The target is a bacterial DUF5615 family PIN-like protein.

Target sequence: MGEPIRFYFDHHVPAAVADGLRRRGIDVLTSTEAGRSRARDLDLVRLSRDEGRVIVTFDEDFLVLAGEVEDHAGIVYCPATKYGIGQLIHALFLVHGVLDVVDMRNHVEFL

Starting minibinder sequence: SRAEDKFLGAALKMIRSGDFSGKYYNQMADIVVNEMTAEEFARAELEMLEIVRREVSDKEDKLQILAARGRLYEVMMEKLARQQ

The two are predicted to dock like this:
């Protein structure tokens, strides 16, 4: 029962997914809300690391960055077409329920 | 429901055995195909969270459970596609 995951959504992840997780009591920050919708991917990895948030992304470029950085807070990667909104909310809820902050350190979870 | 109970029983055996691709996984996949609706599957996965919270502390086991869930999700999606 470790520290619960807090998420950071890149700008391609629909706001409705963030809203669905928040209604279930999960802490989510989007890059749009943080004023970072134009930030470089590397900057987002570093900022999410500093804030202790797991990135949720559809973008394979984050997988490359995960292999290049010394340290990150974790990344959840999902192909953009795999899940509908409700299904993605459900999958992320399961990740939040099973994995904690320590489990996610320097880990990439594939949905 | 009966299908949810059977699924969760097989899930518990899978977790306790540590074999996430063997006969208990295969039983779960058969139940998904033959006996479960998408709604029942989603509910059963949420009930599985309580089993995982109680029974599982090992990170590798947690990752295997999530991977098995991903495979079962694909089974359900393929089933739904065939029914259309």
């Amino acid at each position: 029962m470790g520290e619960p995951i807090r998420f950071y959504f890149d700008h391609h992840v629909p706001a409705a997914v963030a809203d669905g997780l928040r209604r279930r009591g999960i802490d989510v920050l989007t890059s749009t809300e943080a004023g970072r919708s134009r930030a470089r991917d590397l900057d987002l990895v570093r900022l999410s690391r500093d804030e202790g948030r797991v990135i949720v992304t559809f973008d394979e470029d984050f997988l490359v960055l995960a292999g290049e950085v010394e340290d990150h807070a974790g990344i959840v990667y999902c192909p953009a077409t795999k899940y509908g909104i409700g299904q993605l909310i459900h999958a992320l809820f399961l990740v939040h329920g099973v994995l904690d902050v320590v489990d996610m350190r320097n880990h990439v979870e594939f949905l | 429901s009966r299908a949810e109970d059977k699924f969760l029983g097989a899930a518990l055996k899978m977790i306790r055995s540590g074999d996430f691709s063997g006969k208990y996984y295969n039983q779960m996949a058969d139940i998904v195909v033959n006996e479960m609706t998408a709604e029942e599957f989603a509910r059963a996965e949420l009930e599985m969270l309580e089993i995982v919270r109680r029974e599982v502390s090992d990170k590798e086991d947690k990752l295997q459970i999530l991977a098995a869930r991903g495979r079962l999700y694909e089974v359900m999606m393929e089933k739904l596609a065939r029914q259309q």

Every structure and binding outcome here comes from a computed prediction of the interface, and none from measurement.

## Round 1: L46K and L63K

With L46K in helix 3 and L63K in helix 4, predicted affinity decreases sharply. In the starting binder, Leu46 rests against target His90 and Phe93, and Leu63 against target Leu99 and His107. The variant cannot be placed reliably, plausibly because burying charged lysines against these largely nonpolar surfaces is costly. The start remains the running best.

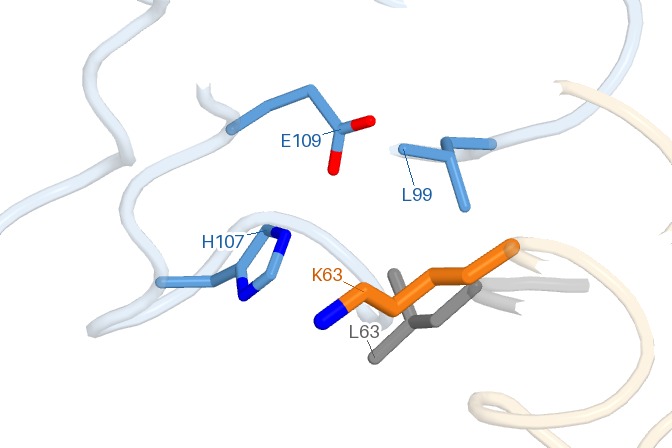
L63K beside target Leu99, His107 and Glu109, with the old side chain gray, the new one orange and target residues blue. In every panel, a dashed line is a polar contact in that particular model; some don't hold up in repeat predictions, and the text doesn't count them.

## Round 2: L49F and E74P

The design carrying L49F and E74P is predicted to bind far more weakly. On binder helix 3, Phe49 keeps leucine's contacts with target Phe93, Leu94 and Gly97 and adds Val98. Pro74, however, loses glutamate's salt bridge to target Lys82 and may distort helix 4. Either edit could be responsible, and neither is kept.

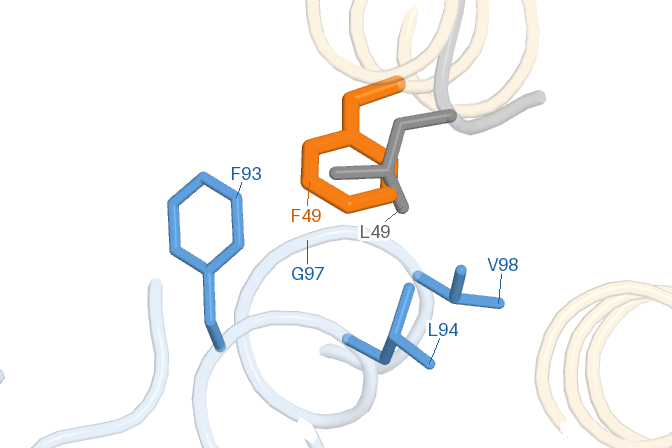
L49F with target Phe93, Leu94, Gly97 and Val98.

## Round 3: R2L

R2L, in helix 1, is predicted to be helpful and joins the running best. Neither arginine nor leucine makes a lasting contact with the target here, so the contacts do not explain the gain.

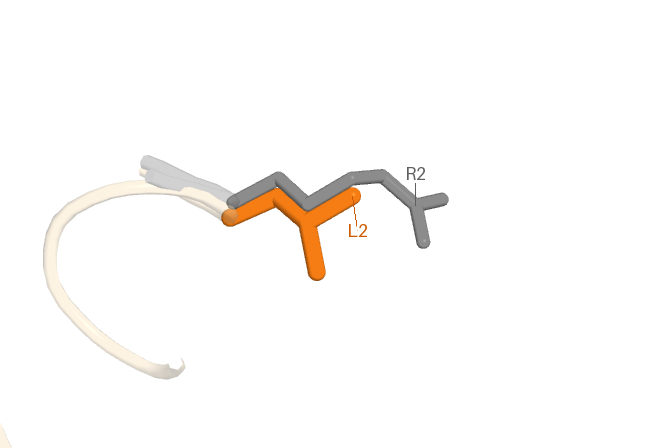
R2L, with no target residue near enough to draw.

## Round 4: V52L and L66F

Combining V52L in helix 3 with L66F in helix 4 greatly decreases predicted affinity. Binder residue 52 still meets target Val98, while residue 66 keeps target Val98 and Leu99 and adds Glu109. The binder shifts, though, separating its Glu45 from target His90 and Leu94, and its Leu46 from target Phe93. The extra bulk may crowd an already snug fit.

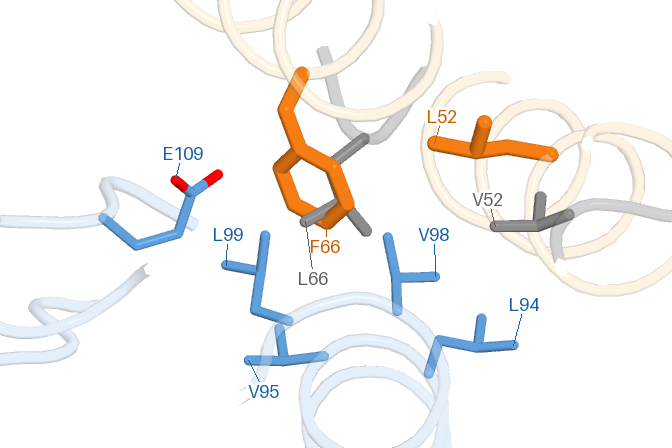
L66F and V52L near target Leu94, Val95, Val98, Leu99 and Glu109.

## Round 5: K59N and L66V

The helix 4 edits K59N and L66V are together predicted to be very harmful. Binder Lys59 lies against target Asp103 and hydrogen-bonds to its backbone, whereas Asn59 only grazes target Met1. Binder Val66 keeps target Leu99 but trades Val98 for Asp103. The binder docks differently, perhaps because the shorter side chains cannot hold the original arrangement.

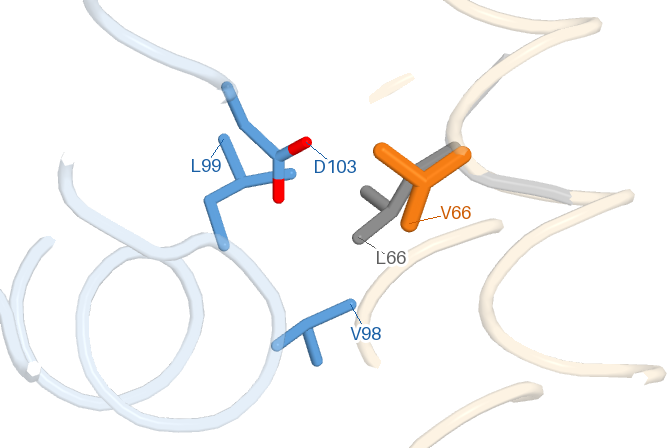
L66V with target Val98, Leu99 and Asp103, the old binder overlaid on the new pose.

## Round 6: A42L and K59V

After A42L and K59V, the binder is predicted to bind much more weakly. On helix 3, Leu42 makes fuller contact with target His90 than alanine does. Binder Val59 still touches target Asp103, but its side chain cannot donate lysine's hydrogen bond. That loss may outweigh the added packing, although the edits are not tested separately.

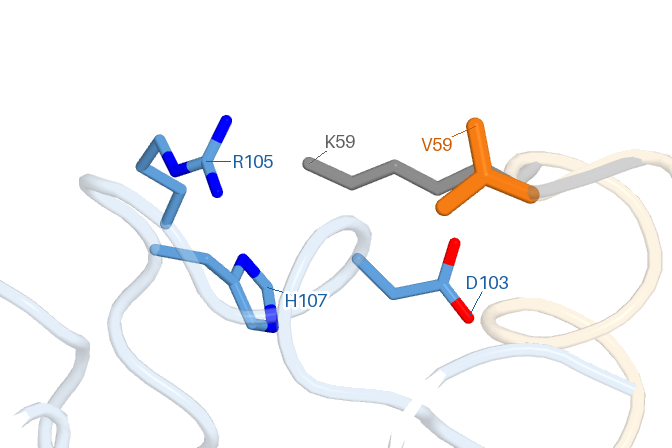
K59V beside target Asp103, Arg105 and His107.

## Round 7: L49T and L66Q

Predicted affinity decreases steeply with L49T and L66Q. The two binder leucines normally cover a hydrophobic strip formed by target Phe93, Leu94, Gly97, Val98 and Leu99. No dependable complex emerges for the variant, likely because polar side chains gain little from leaving water for such a surface.

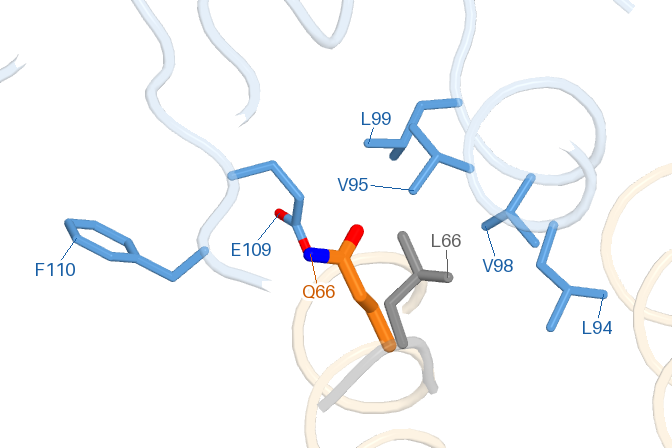
L66Q overlaid on the earlier design's pose, near target Leu94, Val95, Val98 and Leu99.

## Round 8: L46I and L66N

The pair L46I and L66N is predicted to be strongly harmful. Before the edits, binder Leu46 contacts target His90 and Phe93, and Leu66 contacts target Val98 and Leu99. Afterward, the binder's placement is uncertain. The short, polar asparagine is a natural suspect, but isoleucine's different branching may also matter.

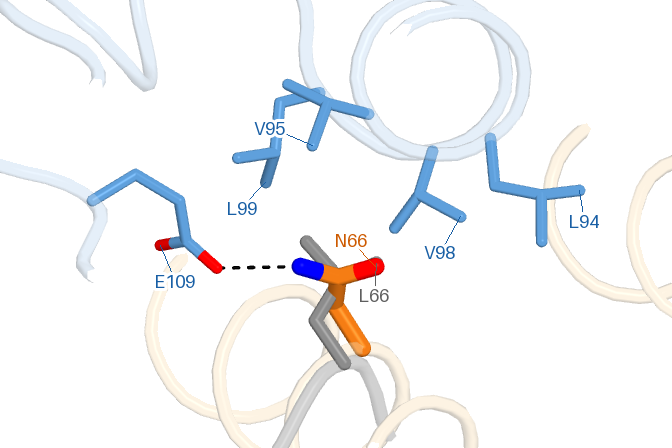
L66N among target Leu94, Val95, Val98, Leu99 and Glu109.

## Round 9: L46F and L49I

L46F with L49I gives a design predicted to bind more weakly. Binder Ile49 retains target Phe93, Leu94 and Gly97, while Phe46 keeps target Phe93 but loses His90. Both replacements are hydrophobic, which suggests that this patch is also sensitive to shape.

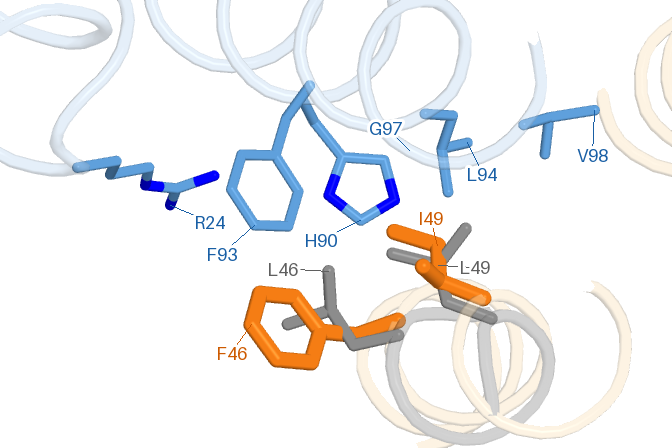
L49I and L46F with target Arg24, His90, Phe93, Leu94, Gly97 and Val98.

## Round 10: L46V and L49A

L46V and L49A bring a large decrease in predicted affinity. Both binder leucines reach target Phe93, but Val46 has no stable partner and Ala49 merely brushes target Gly97. The binder shifts, and its Tyr73 loses packing against target Tyr83 and Gln87. These smaller side chains seem too short to seat helix 3.

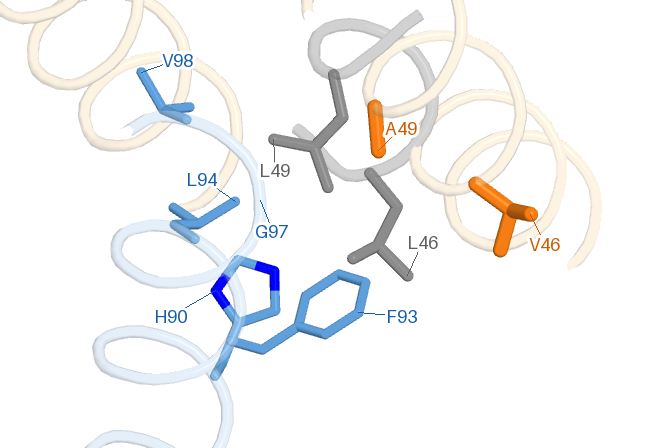
L49A and L46V with target His90, Phe93, Leu94, Gly97 and Val98.

## Round 11: G18K and E74D

With G18K and E74D, predicted affinity increases, and both edits join R2L in the running best. Binder Asp74 preserves the salt bridge to target Lys82 with a shorter side chain, while loop position 18 has no persistent target contact before or after. The contacts do not reveal which edit helps, or why.

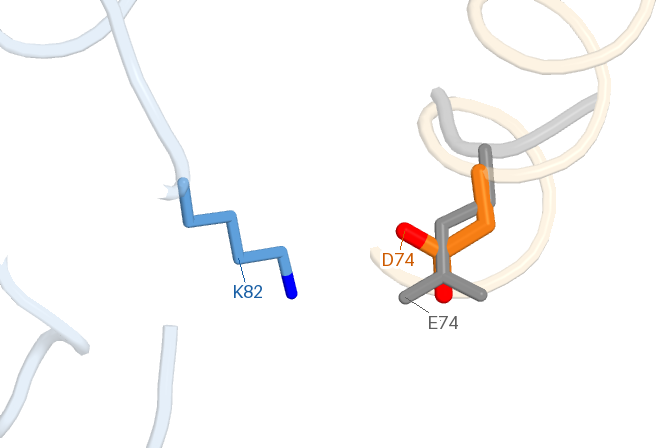
E74D beside target Lys82.

## Round 12: L49Q and D74S

The variant with L49Q and D74S is predicted to bind more weakly than the new running best. Binder Gln49 keeps target Gly97 but gives up Phe93 and Leu94, and neutral Ser74 loses the salt bridge to target Lys82. Reduced hydrophobic packing and lost charge pairing could each contribute.

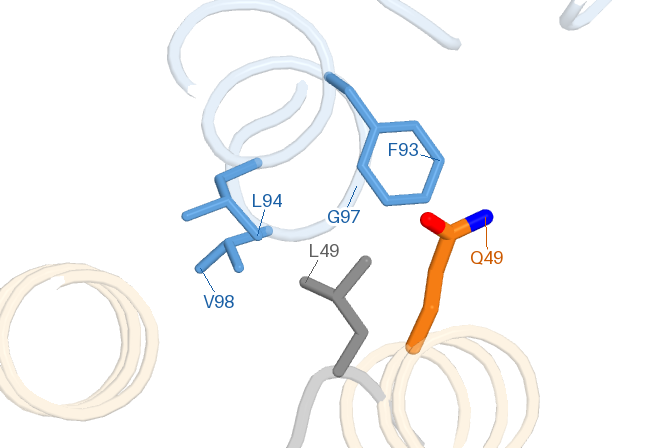
L49Q with target Phe93, Leu94, Gly97 and Val98.

## Round 13: K62L and L66P

Together, K62L and L66P are predicted to be severely harmful. Binder Lys62 does two jobs, lying against target Val98 and Leu99 while forming salt bridges with target Asp100 and Asp103. Leucine cannot supply that charge, and proline may both kink helix 4 and remove Leu66's packing on the same hydrophobic pair. These remain inferences, as the variant has no trustworthy docked structure.

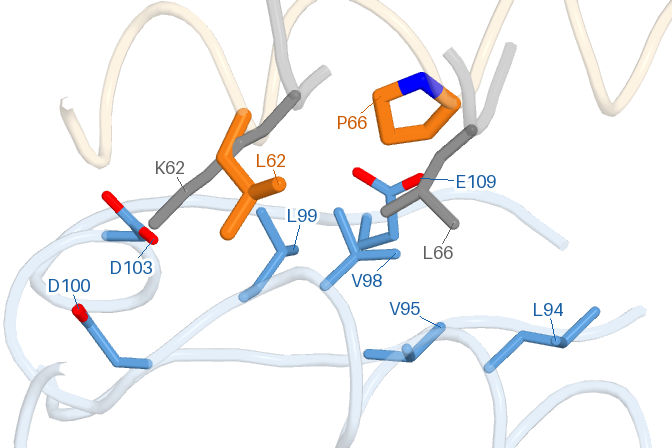
K62L and L66P overlaid on the earlier design's pose, near target Val98, Leu99, Asp100 and Asp103.

## Round 14: E45W and L46F

Predicted affinity decreases when E45W accompanies L46F on helix 3. Binder Trp45 keeps target Leu94 but loses glutamate's hydrogen bond to target His90, while Phe46 meets target His90 and Phe93 as leucine does. The histidine gains hydrogen bonds from the binder's Arg69 and Ala42 backbone, apparently without making up the difference.

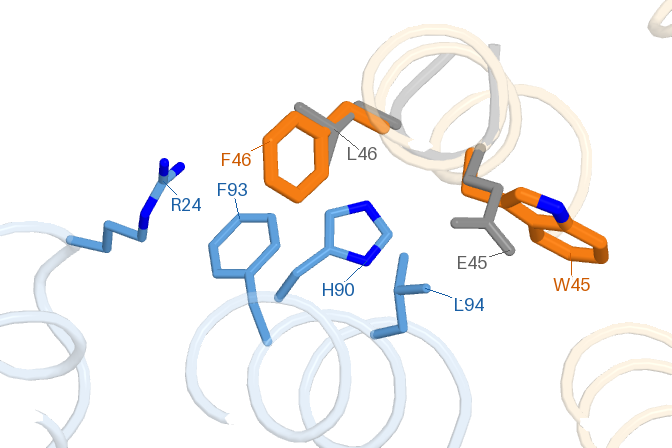
L46F and E45W near target Arg24, His90, Phe93 and Leu94.

## Round 15: Q27E

Q27E, in helix 2, is predicted to be harmless, leaving affinity about the same. Neither side chain engages the target consistently, which may be why the added charge matters little. The edit is not carried forward.

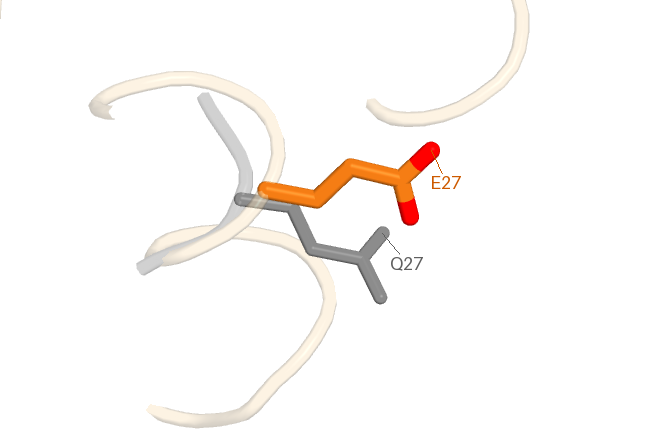
Q27E, with no target residue close enough to show.

## Round 16: S21A and R69M

The design with S21A and R69M is predicted to bind more tightly and becomes the running best. Binder loop position 21 has no steady partner on the target in either form. On helix 4, Met69 contacts target Leu94 as arginine does, and an uncharged side chain may suit that hydrophobic neighbor better, although neither edit is isolated.

Nearby packing also changes. Binder Glu45, Lys59 and Leu66 gain packing against target His90, His107 and Leu94, respectively, while binder Leu46, Leu49 and Tyr73 lose it against target His90, Leu94 and Tyr83.

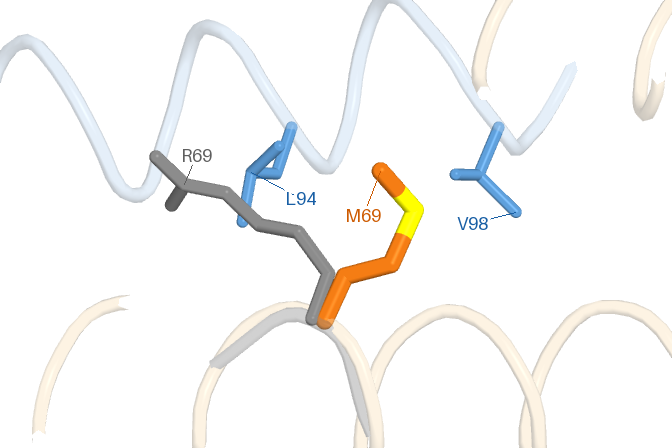
R69M with target Leu94 and Val98, the old binder overlaid on the new pose.

## What this target wants

The best design overall carries R2L, G18K, S21A, R69M and E74D. It is predicted to bind far more tightly than the start, with a confidently modelled interface.

Final sequence: SLAEDKFLGAALKMIRSKDFAGKYYNQMADIVVNEMTAEEFARAELEMLEIVRREVSDKEDKLQILAAMGRLYDVMMEKLARQQ

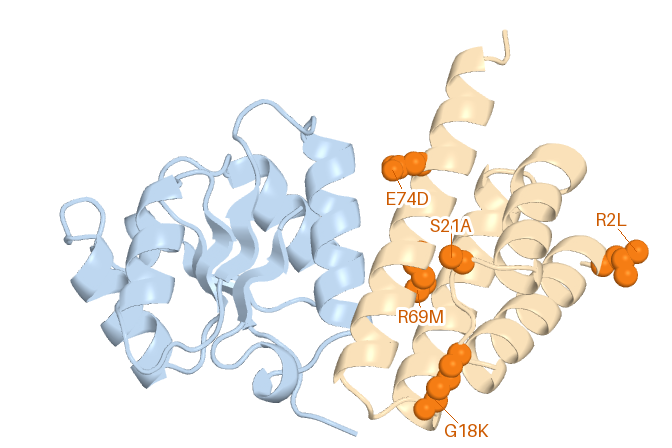
The whole final complex, with the target pale blue, the binder pale orange and side chains that differ from the start as orange spheres.

The predictions favor medium-sized hydrophobic side chains on binder helices 3 and 4, covering the target from Phe93 to Leu99. Binder Leu46, Leu49, Val52, Leu63, Leu66 and Met69 supply this surface, with Tyr73 alongside against target His90.

Around that core, they favor matched polar partners: binder Glu45 for target His90, Lys59 for the backbone of target Asp103, and Lys62 for target Asp100 and Asp103. Every running best also has an acidic residue at binder position 74, although its salt bridge to target Lys82 is not among the final design's contacts.

The predictions disfavor making the core leucines polar, charged, smaller or bulkier, putting proline in helix 4, and removing the polar partners. Because those changes all come in pairs, the evidence is firmer for the overall pattern than for any single position. The predicted gains all leave the core leucines intact and change residues beside the core or away from the interface.